# Side-chain swaps in a nanobody against a putative acyl carrier protein

The surface covered by this nanobody was a mostly helical patch on a putative acyl carrier protein from Actinomycetes. Leucines and methionines made up much of it, together with a few polar residues and a short stretch of loop.

Target sequence: MTTTSGRPDPTGTTPTADEVAGELLGFLEDRTKTTWERDQDLFAVGGMSSLFAMQLVVHLEKTYGIVISGADLMLDNFRTVDAMVRLVGRLAAPGEATGHAGG

Starting nanobody: EVQLVESGGGLVQPGGSLTLSCAASGFTFSTSVMAWYRQAPGKKRELVAGIDENGNTDYMDSVKGRFTISRDNAKNSVYLQMNSLRAEDTAVYYCARLQIYRDDGIMEYHWGQGTLVTVSS

Here is the predicted structure of the unmutated complex.
Amino acid sequence: MTTTSGRPDPTGTTPTADEVAGELLGFLEDRTKTTWERDQDLFAVGGMSSLFAMQLVVHLEKTYGIVISGADLMLDNFRTVDAMVRLVGRLAAPGEATGHAGG
Amino acid sequence: EVQLVESGGGLVQPGGSLTLSCAASGFTFSTSVMAWYRQAPGKKRELVAGIDENGNTDYMDSVKGRFTISRDNAKNSVYLQMNSLRAEDTAVYYCARLQIYRDDGIMEYHWGQGTLVTVSS
């Protein structure tokens, strides 16, 4: 049995789930002056505004080079740091064919 | 049908001023979050300023003190006053709308067509 996929380079640009979570927790603390947990609902009562939801979408797109649109624009994808980590992992999946030169 | 139509872009010298306007239709304007984004050539778009239904605002750090977002619910319009313009502010500016339906968890996100701002001497 041969596997044809290459291993991720440790020096590559693909972040781990823990790296994404740490970055998001830092972003949230910087913007809210509050420490958050990974499973804490950001949009619960007294939580973040719809304006901050726009900031989250832009932050994720800019930081991870992804596009969030269509069915991915669901509040559940942004409710927690863990949900956003899963979203980023799905949209930036290392198995995507991204090596073409054309474009 | 949602429409967002930007205007007011143009060529201006560094240190100059422009006012961008966005005329909105096809949704309940007064309860929506409105924003201005920009995208410079070869760059990803970025949130410049936002304003919620209560008039609370937020700005990216590099434009604080220079740009002012405002809304006029009677005219279904949102504005961006841009002062002390710099070459780095050169971009296509987009009006955007976000509505969150918390019962269903649906997010509606709409963009305008954009208006070009060029800051050059």

The binder's CDR1 lay against target Ser50, Leu51 and Met54, its CDR2 met Gln55, and its framework covered Val58. CDR3 reached across to target Leu73, Met74, Leu75 and Phe78. Numbering is sequential along each chain and follows no antibody scheme.

All structures and outcomes here were computed, and none was checked by experiment. Each design was made from, and compared with, the best one so far, called the incumbent. Swaps always refer to binder residues.

## Ala35Gly

The CDR1 swap Ala35Gly scored level with the starting design, which remained the incumbent. Alanine had rested against target Met54, whereas glycine hardly reached it, so the methyl group apparently contributed little.

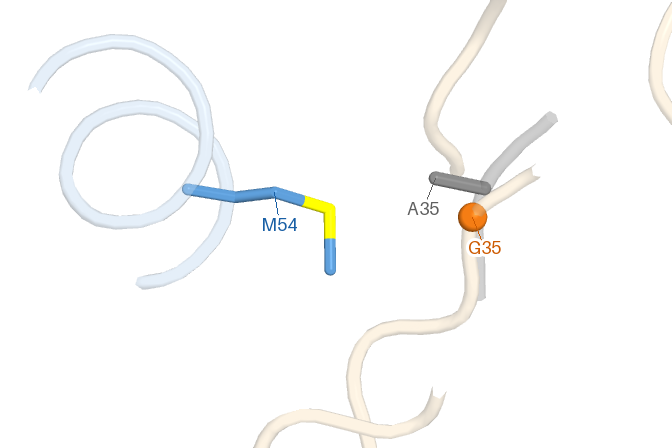
Ala35Gly beside target Met54, with the old side chain in gray, the new residue in orange and the target in blue. In every panel, a dashed line is a polar contact in that particular model; the discussion ignores those that don't recur across predictions.

## Ile100Tyr

Ile100Tyr, in CDR3, scored far below the incumbent. Isoleucine had packed against target Ser50 and Leu75, but with tyrosine the complex could not be modelled reliably. The ring may have been too large for the space.

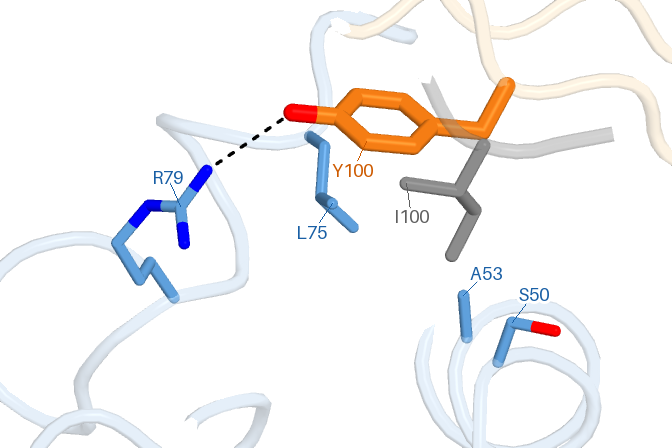
Ile100Tyr with target Ser50, Ala53, Leu75 and Arg79.

## Ile100Ser

With Ile100Ser, the nanobody was far less likely to bind, by the model. No dependable arrangement of the two chains emerged. A small polar side chain probably could not replace isoleucine's nonpolar packing against target Ser50 and Leu75.

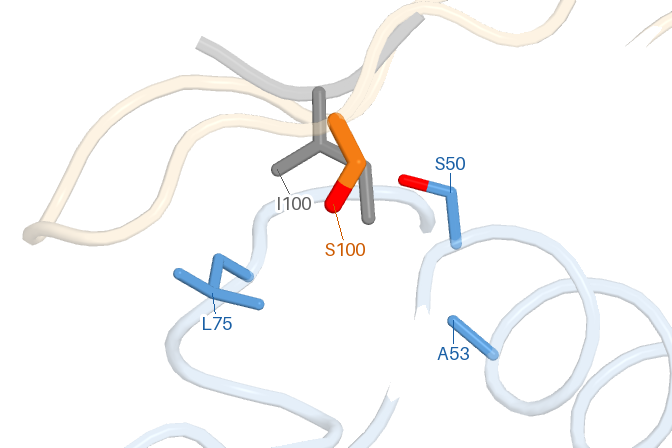
Ile100Ser with target Ser50, Ala53 and Leu75.

## Gly105Phe

The CDR3 swap Gly105Phe scored below the incumbent. Phenylalanine preserved glycine's backbone hydrogen bond to target Leu75 and added packing against Leu75 and Arg79. However, binder Met107 lost contact with target Met74, suggesting that the loop had shifted.

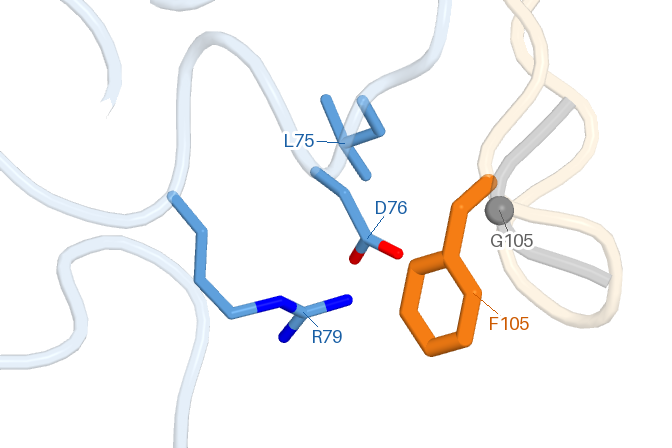
Gly105Phe near target Leu75, Asp76 and Arg79.

## Asp58Thr

Asp58Thr, in CDR2, scored above the incumbent and was carried forward. Like aspartate, threonine touched target Gln55 and hydrogen-bonded to it, but it also reached target Leu51. Its hydroxyl and methyl groups plausibly suited this boundary between polar and nonpolar surface.

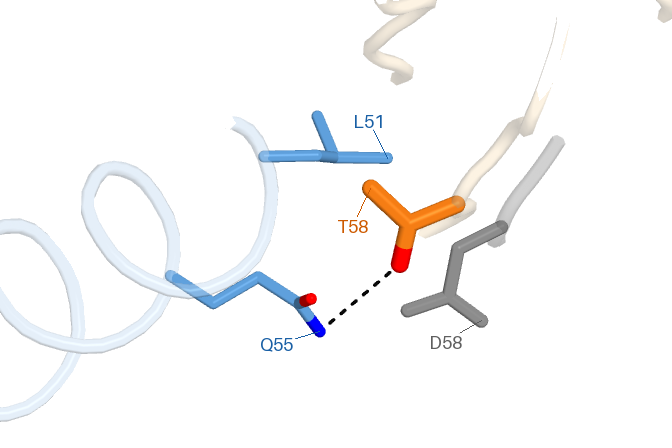
Asp58Thr with target Leu51 and Gln55.

## Glu53Asp

Glu53Asp made no appreciable difference and was not kept. Neither acidic residue at this CDR2 position held a lasting contact with the target, so shortening the side chain presumably disturbed little.

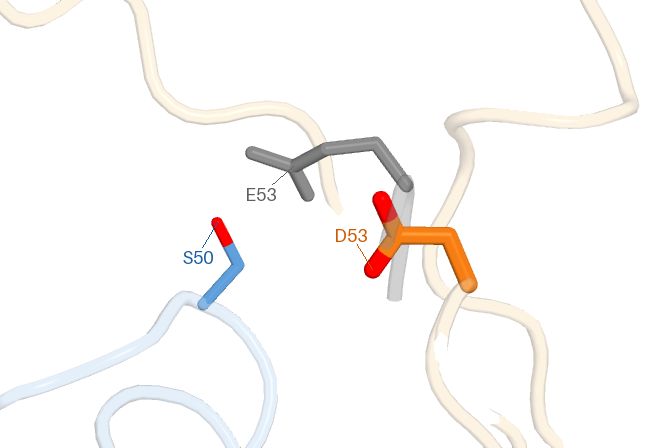
Glu53Asp near target Ser50.

## Val33Ile and Ile100Leu

Pairing Val33Ile in CDR1 with Ile100Leu in CDR3 made binding less likely, by the model. Both positions still touched target Ser50, but residue 33 lost target Leu51 and Met54, and residue 100 lost Leu75. Binder Ile106 also left target Met74, and binder Met107 lost its backbone hydrogen bond to target Leu73. Both swaps preserved nonpolar character, so shape seemed to matter, although neither could be blamed alone.

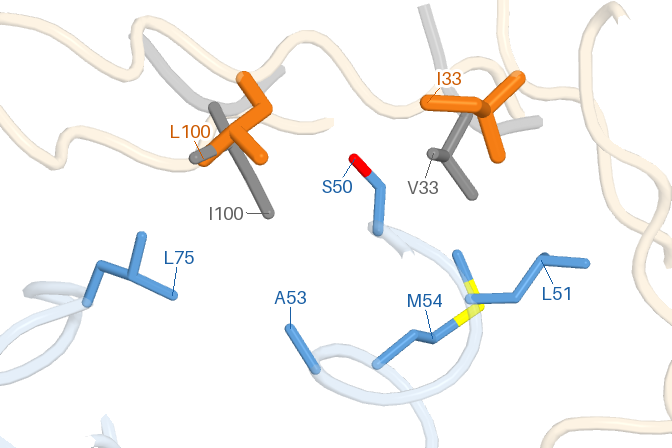
Val33Ile and Ile100Leu with target Ser50, Leu51, Met54 and Leu75.

## Gly50Val

The design carrying Gly50Val in CDR2 fell far below the incumbent. Glycine had only grazed target Leu51, while valine packed against both Leu51 and Met54. Yet binder Val33 and Thr58 lost target Leu51, and binder Ile106 lost target Met74, as though the added bulk had wedged the surfaces apart.

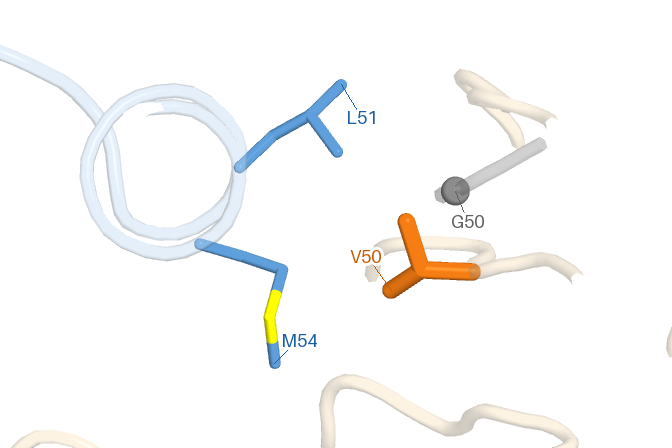
Gly50Val beside target Leu51 and Met54.

## Thr58Gln and Met107Ile

Together, Thr58Gln in CDR2 and Met107Ile in CDR3 scored below the incumbent. Isoleucine retained methionine's contacts with target Leu73, Met74, Leu75 and Phe78. Glutamine still lay against target Leu51 and Gln55 but lacked the hydrogen bond to Gln55. That loss was a possible cause, though the swaps were not tested separately.

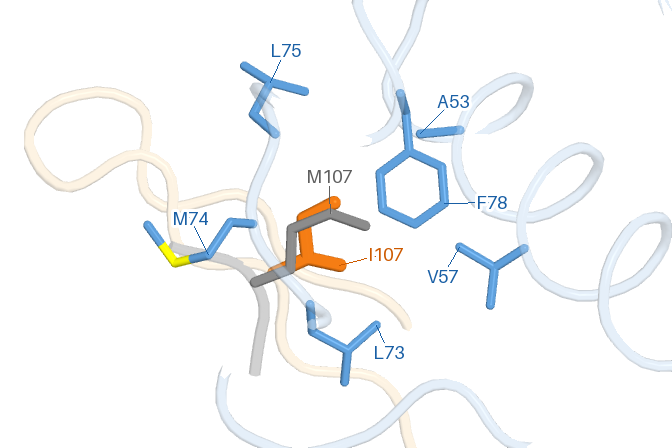
Met107Ile with target Leu73, Met74, Leu75 and Phe78.

## Ile100Asn and Tyr109Gln

The CDR3 swaps Ile100Asn and Tyr109Gln left the nanobody far less likely to bind, by the model. Isoleucine had covered target Ser50 and Leu75, and tyrosine had covered Leu73. With both replaced, the binder could not be placed with confidence, perhaps because polar amides were poor partners for the leucines.

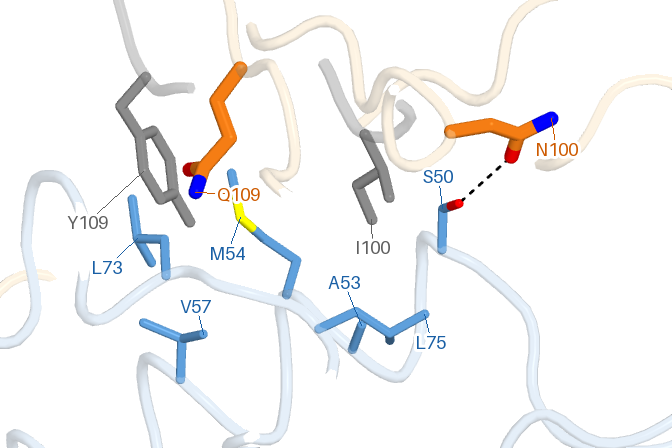
Ile100Asn and Tyr109Gln with target Ser50, Met54, Leu73 and Leu75.

## Asn56Asp and Asp104Thr

A design combining Asn56Asp in CDR2 with Asp104Thr in CDR3 scored above the incumbent and replaced it. Before and after, residue 56 only brushed target Leu51, and residue 104 only brushed target Met74. The contacts did not explain the gain or show which swap supplied it.

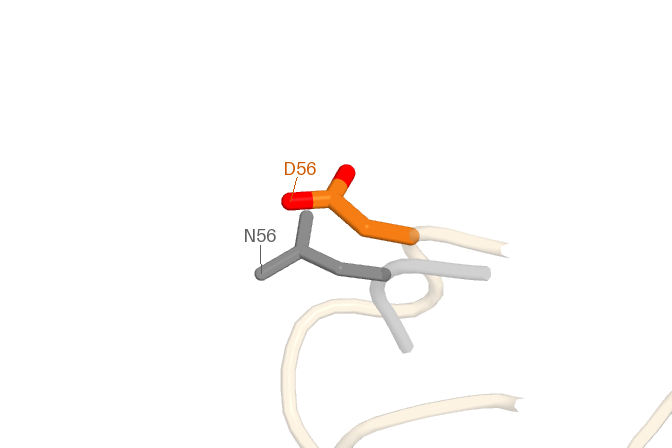
Asn56Asp, with no target residue close enough to be drawn.

## Ile51Leu and Leu98Ile

Ile51Leu in CDR2, made with Leu98Ile in CDR3, lowered the modelled likelihood of binding. Binder residue 51 stayed at the fringe of the interface, and residue 98 still met target Met54, but binder Val33 lost target Leu51. Altered branching at either position may have nudged the neighbouring packing.

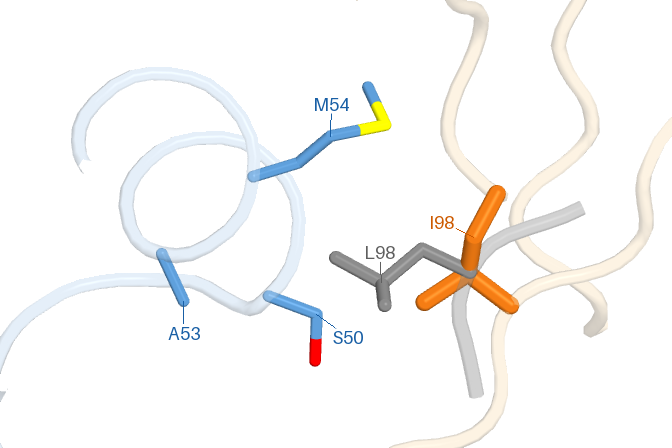
Leu98Ile with target Ser50, Ala53 and Met54.

## Gly105His

Gly105His scored far below the incumbent. The backbone hydrogen bond to target Leu75 survived, and histidine added packing and a hydrogen bond to target Asp76. These contacts did not account for the drop. The loop may have needed a backbone conformation that glycine adopts more easily than other residues.

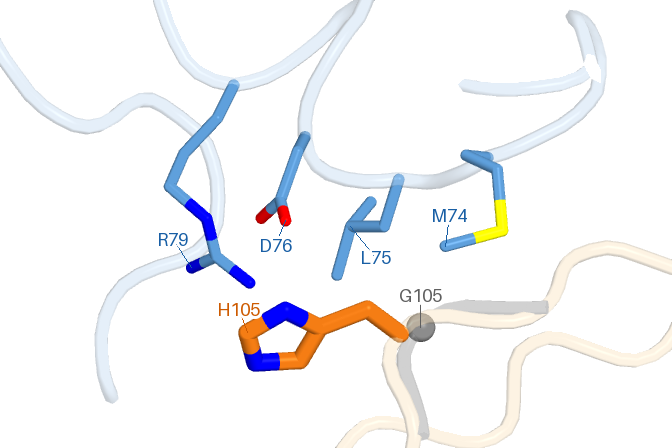
Gly105His near target Met74, Leu75, Asp76 and Arg79.

## Tyr109Pro

By the model, binding was far less likely after Tyr109Pro. Tyrosine had lain against target Met54 and Leu73, whereas the proline design gave no trustworthy complex. Proline removes the aromatic ring, restricts the backbone and lacks an amide hydrogen, any of which could have unsettled CDR3.

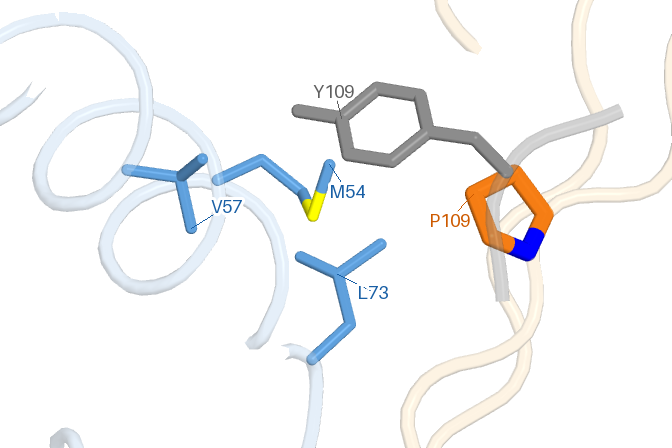
Tyr109Pro with target Met54, Val57 and Leu73.

## Val33Tyr

Val33Tyr put the design far below the incumbent. Valine had touched target Ser50, Leu51 and Met54. Tyrosine kept Ser50 and hydrogen-bonded to it but gave up the nonpolar partners, suggesting that a compact side chain fitted this spot better.

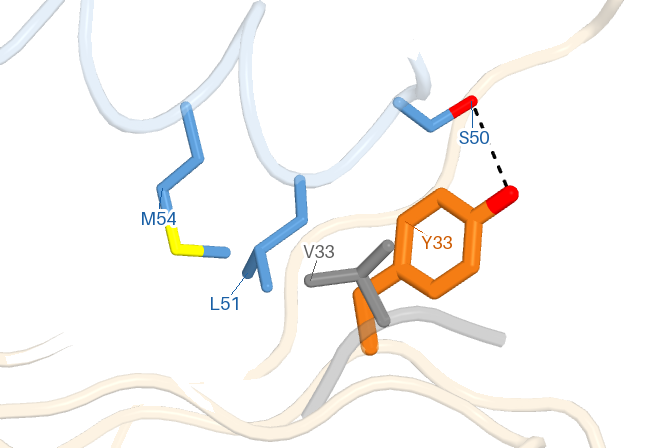
Val33Tyr with target Ser50, Leu51 and Met54.

## Gly105Leu

The Gly105Leu design was far less likely to bind, by the model. Leucine kept the backbone hydrogen bond to target Leu75 and packed against that residue, while binder Ile106 lost target Met74. Aromatic, polar and aliphatic replacements had now all fared worse, consistent with a role for glycine in shaping the loop.

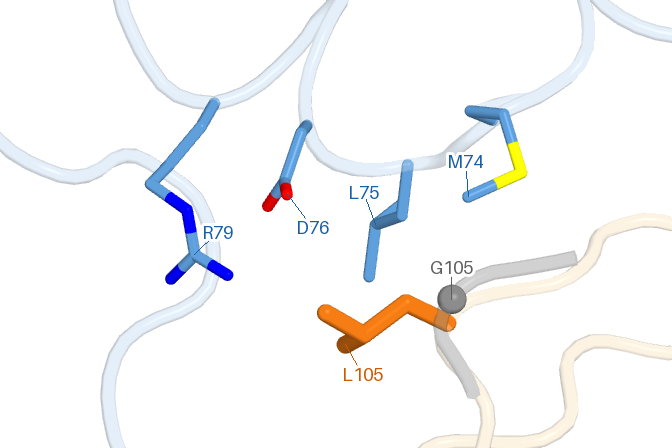
Gly105Leu near target Met74, Leu75, Asp76 and Arg79.

## Leu98Val

Leu98Val scored far below the incumbent. Unlike leucine, valine seemed too short to stay in contact with target Met54, and binder Val33 lost target Leu51 as well. A new contact between binder Lys44 and target Val67 did not compensate.

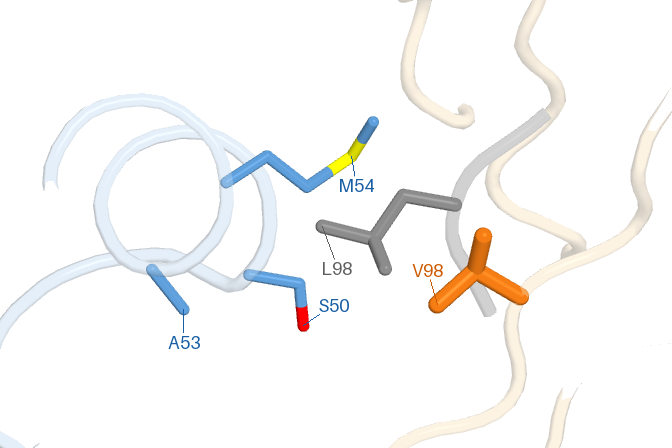
Leu98Val with target Ser50, Ala53 and Met54.

## Asp52Ser

The CDR2 swap Asp52Ser roughly tied with the incumbent and was not kept. Aspartate had rested against target Leu51 and serine scarcely reached it, so this contact appeared dispensable.

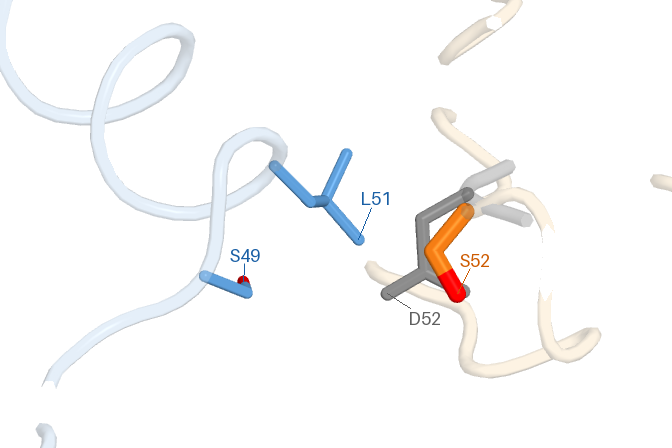
Asp52Ser near target Ser49 and Leu51.

## Leu98Phe

With Leu98Phe, the design scored above the incumbent and took its place. The incumbent's leucine had touched only target Met54, whereas phenylalanine covered Ala53 too. The broader ring probably filled this nonpolar site more completely, even though binder Thr58 lost target Leu51 and binder Tyr109 lost target Leu73.

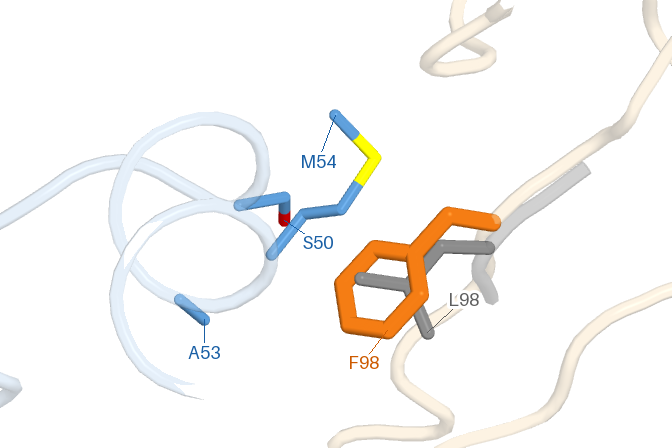
Leu98Phe with target Ser50, Ala53 and Met54.

## Asn56Asp, Asp58Thr, Leu98Phe and Asp104Thr together

The best design carried these four swaps. It scored far above the starting nanobody, and its interface was predicted with confidence.

Final sequence: EVQLVESGGGLVQPGGSLTLSCAASGFTFSTSVMAWYRQAPGKKRELVAGIDENGDTTYMDSVKGRFTISRDNAKNSVYLQMNSLRAEDTAVYYCARFQIYRDTGIMEYHWGQGTLVTVSS

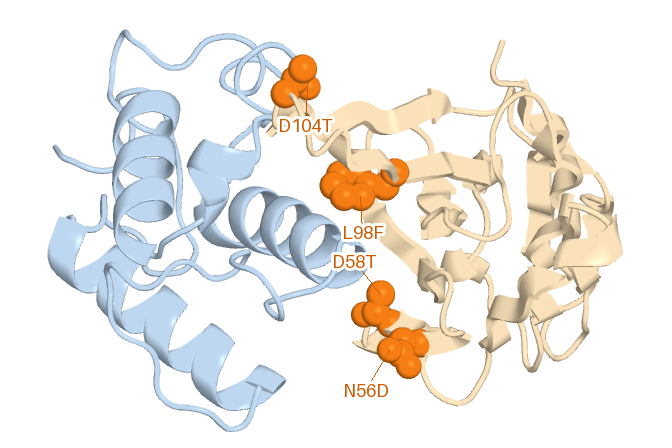
The final complex, with the target in pale blue, the binder in pale orange and side chains that differ from the start as orange spheres.

## What the target wants from a binder

The predictions favored a close nonpolar fit around target Met54, supplied by binder Val33, Ala35, Leu47, Phe98 and Tyr109. Position 33 did best with compact valine, while position 98 preferred phenylalanine to leucine, and leucine to valine. At position 58, threonine offered a favored, uncharged hydrogen-bonding partner for target Gln55.

In CDR3, the predictions favored Ile100 against target Ser50 and Leu75, and glycine at position 105. Binder Gly105 and Met107 formed backbone hydrogen bonds to target Leu75 and Leu73, respectively, while the nonpolar side chains of binder Ile106 and Met107 covered the stretch around target Met74.

The changes to avoid, by the model, were added bulk at binder positions 33, 50 and 105, a shorter side chain at 98, an aromatic or small polar residue at 100, and proline at 109. A new contact at the swapped position was no guarantee of improvement, and had to be weighed against what happened across the rest of the interface.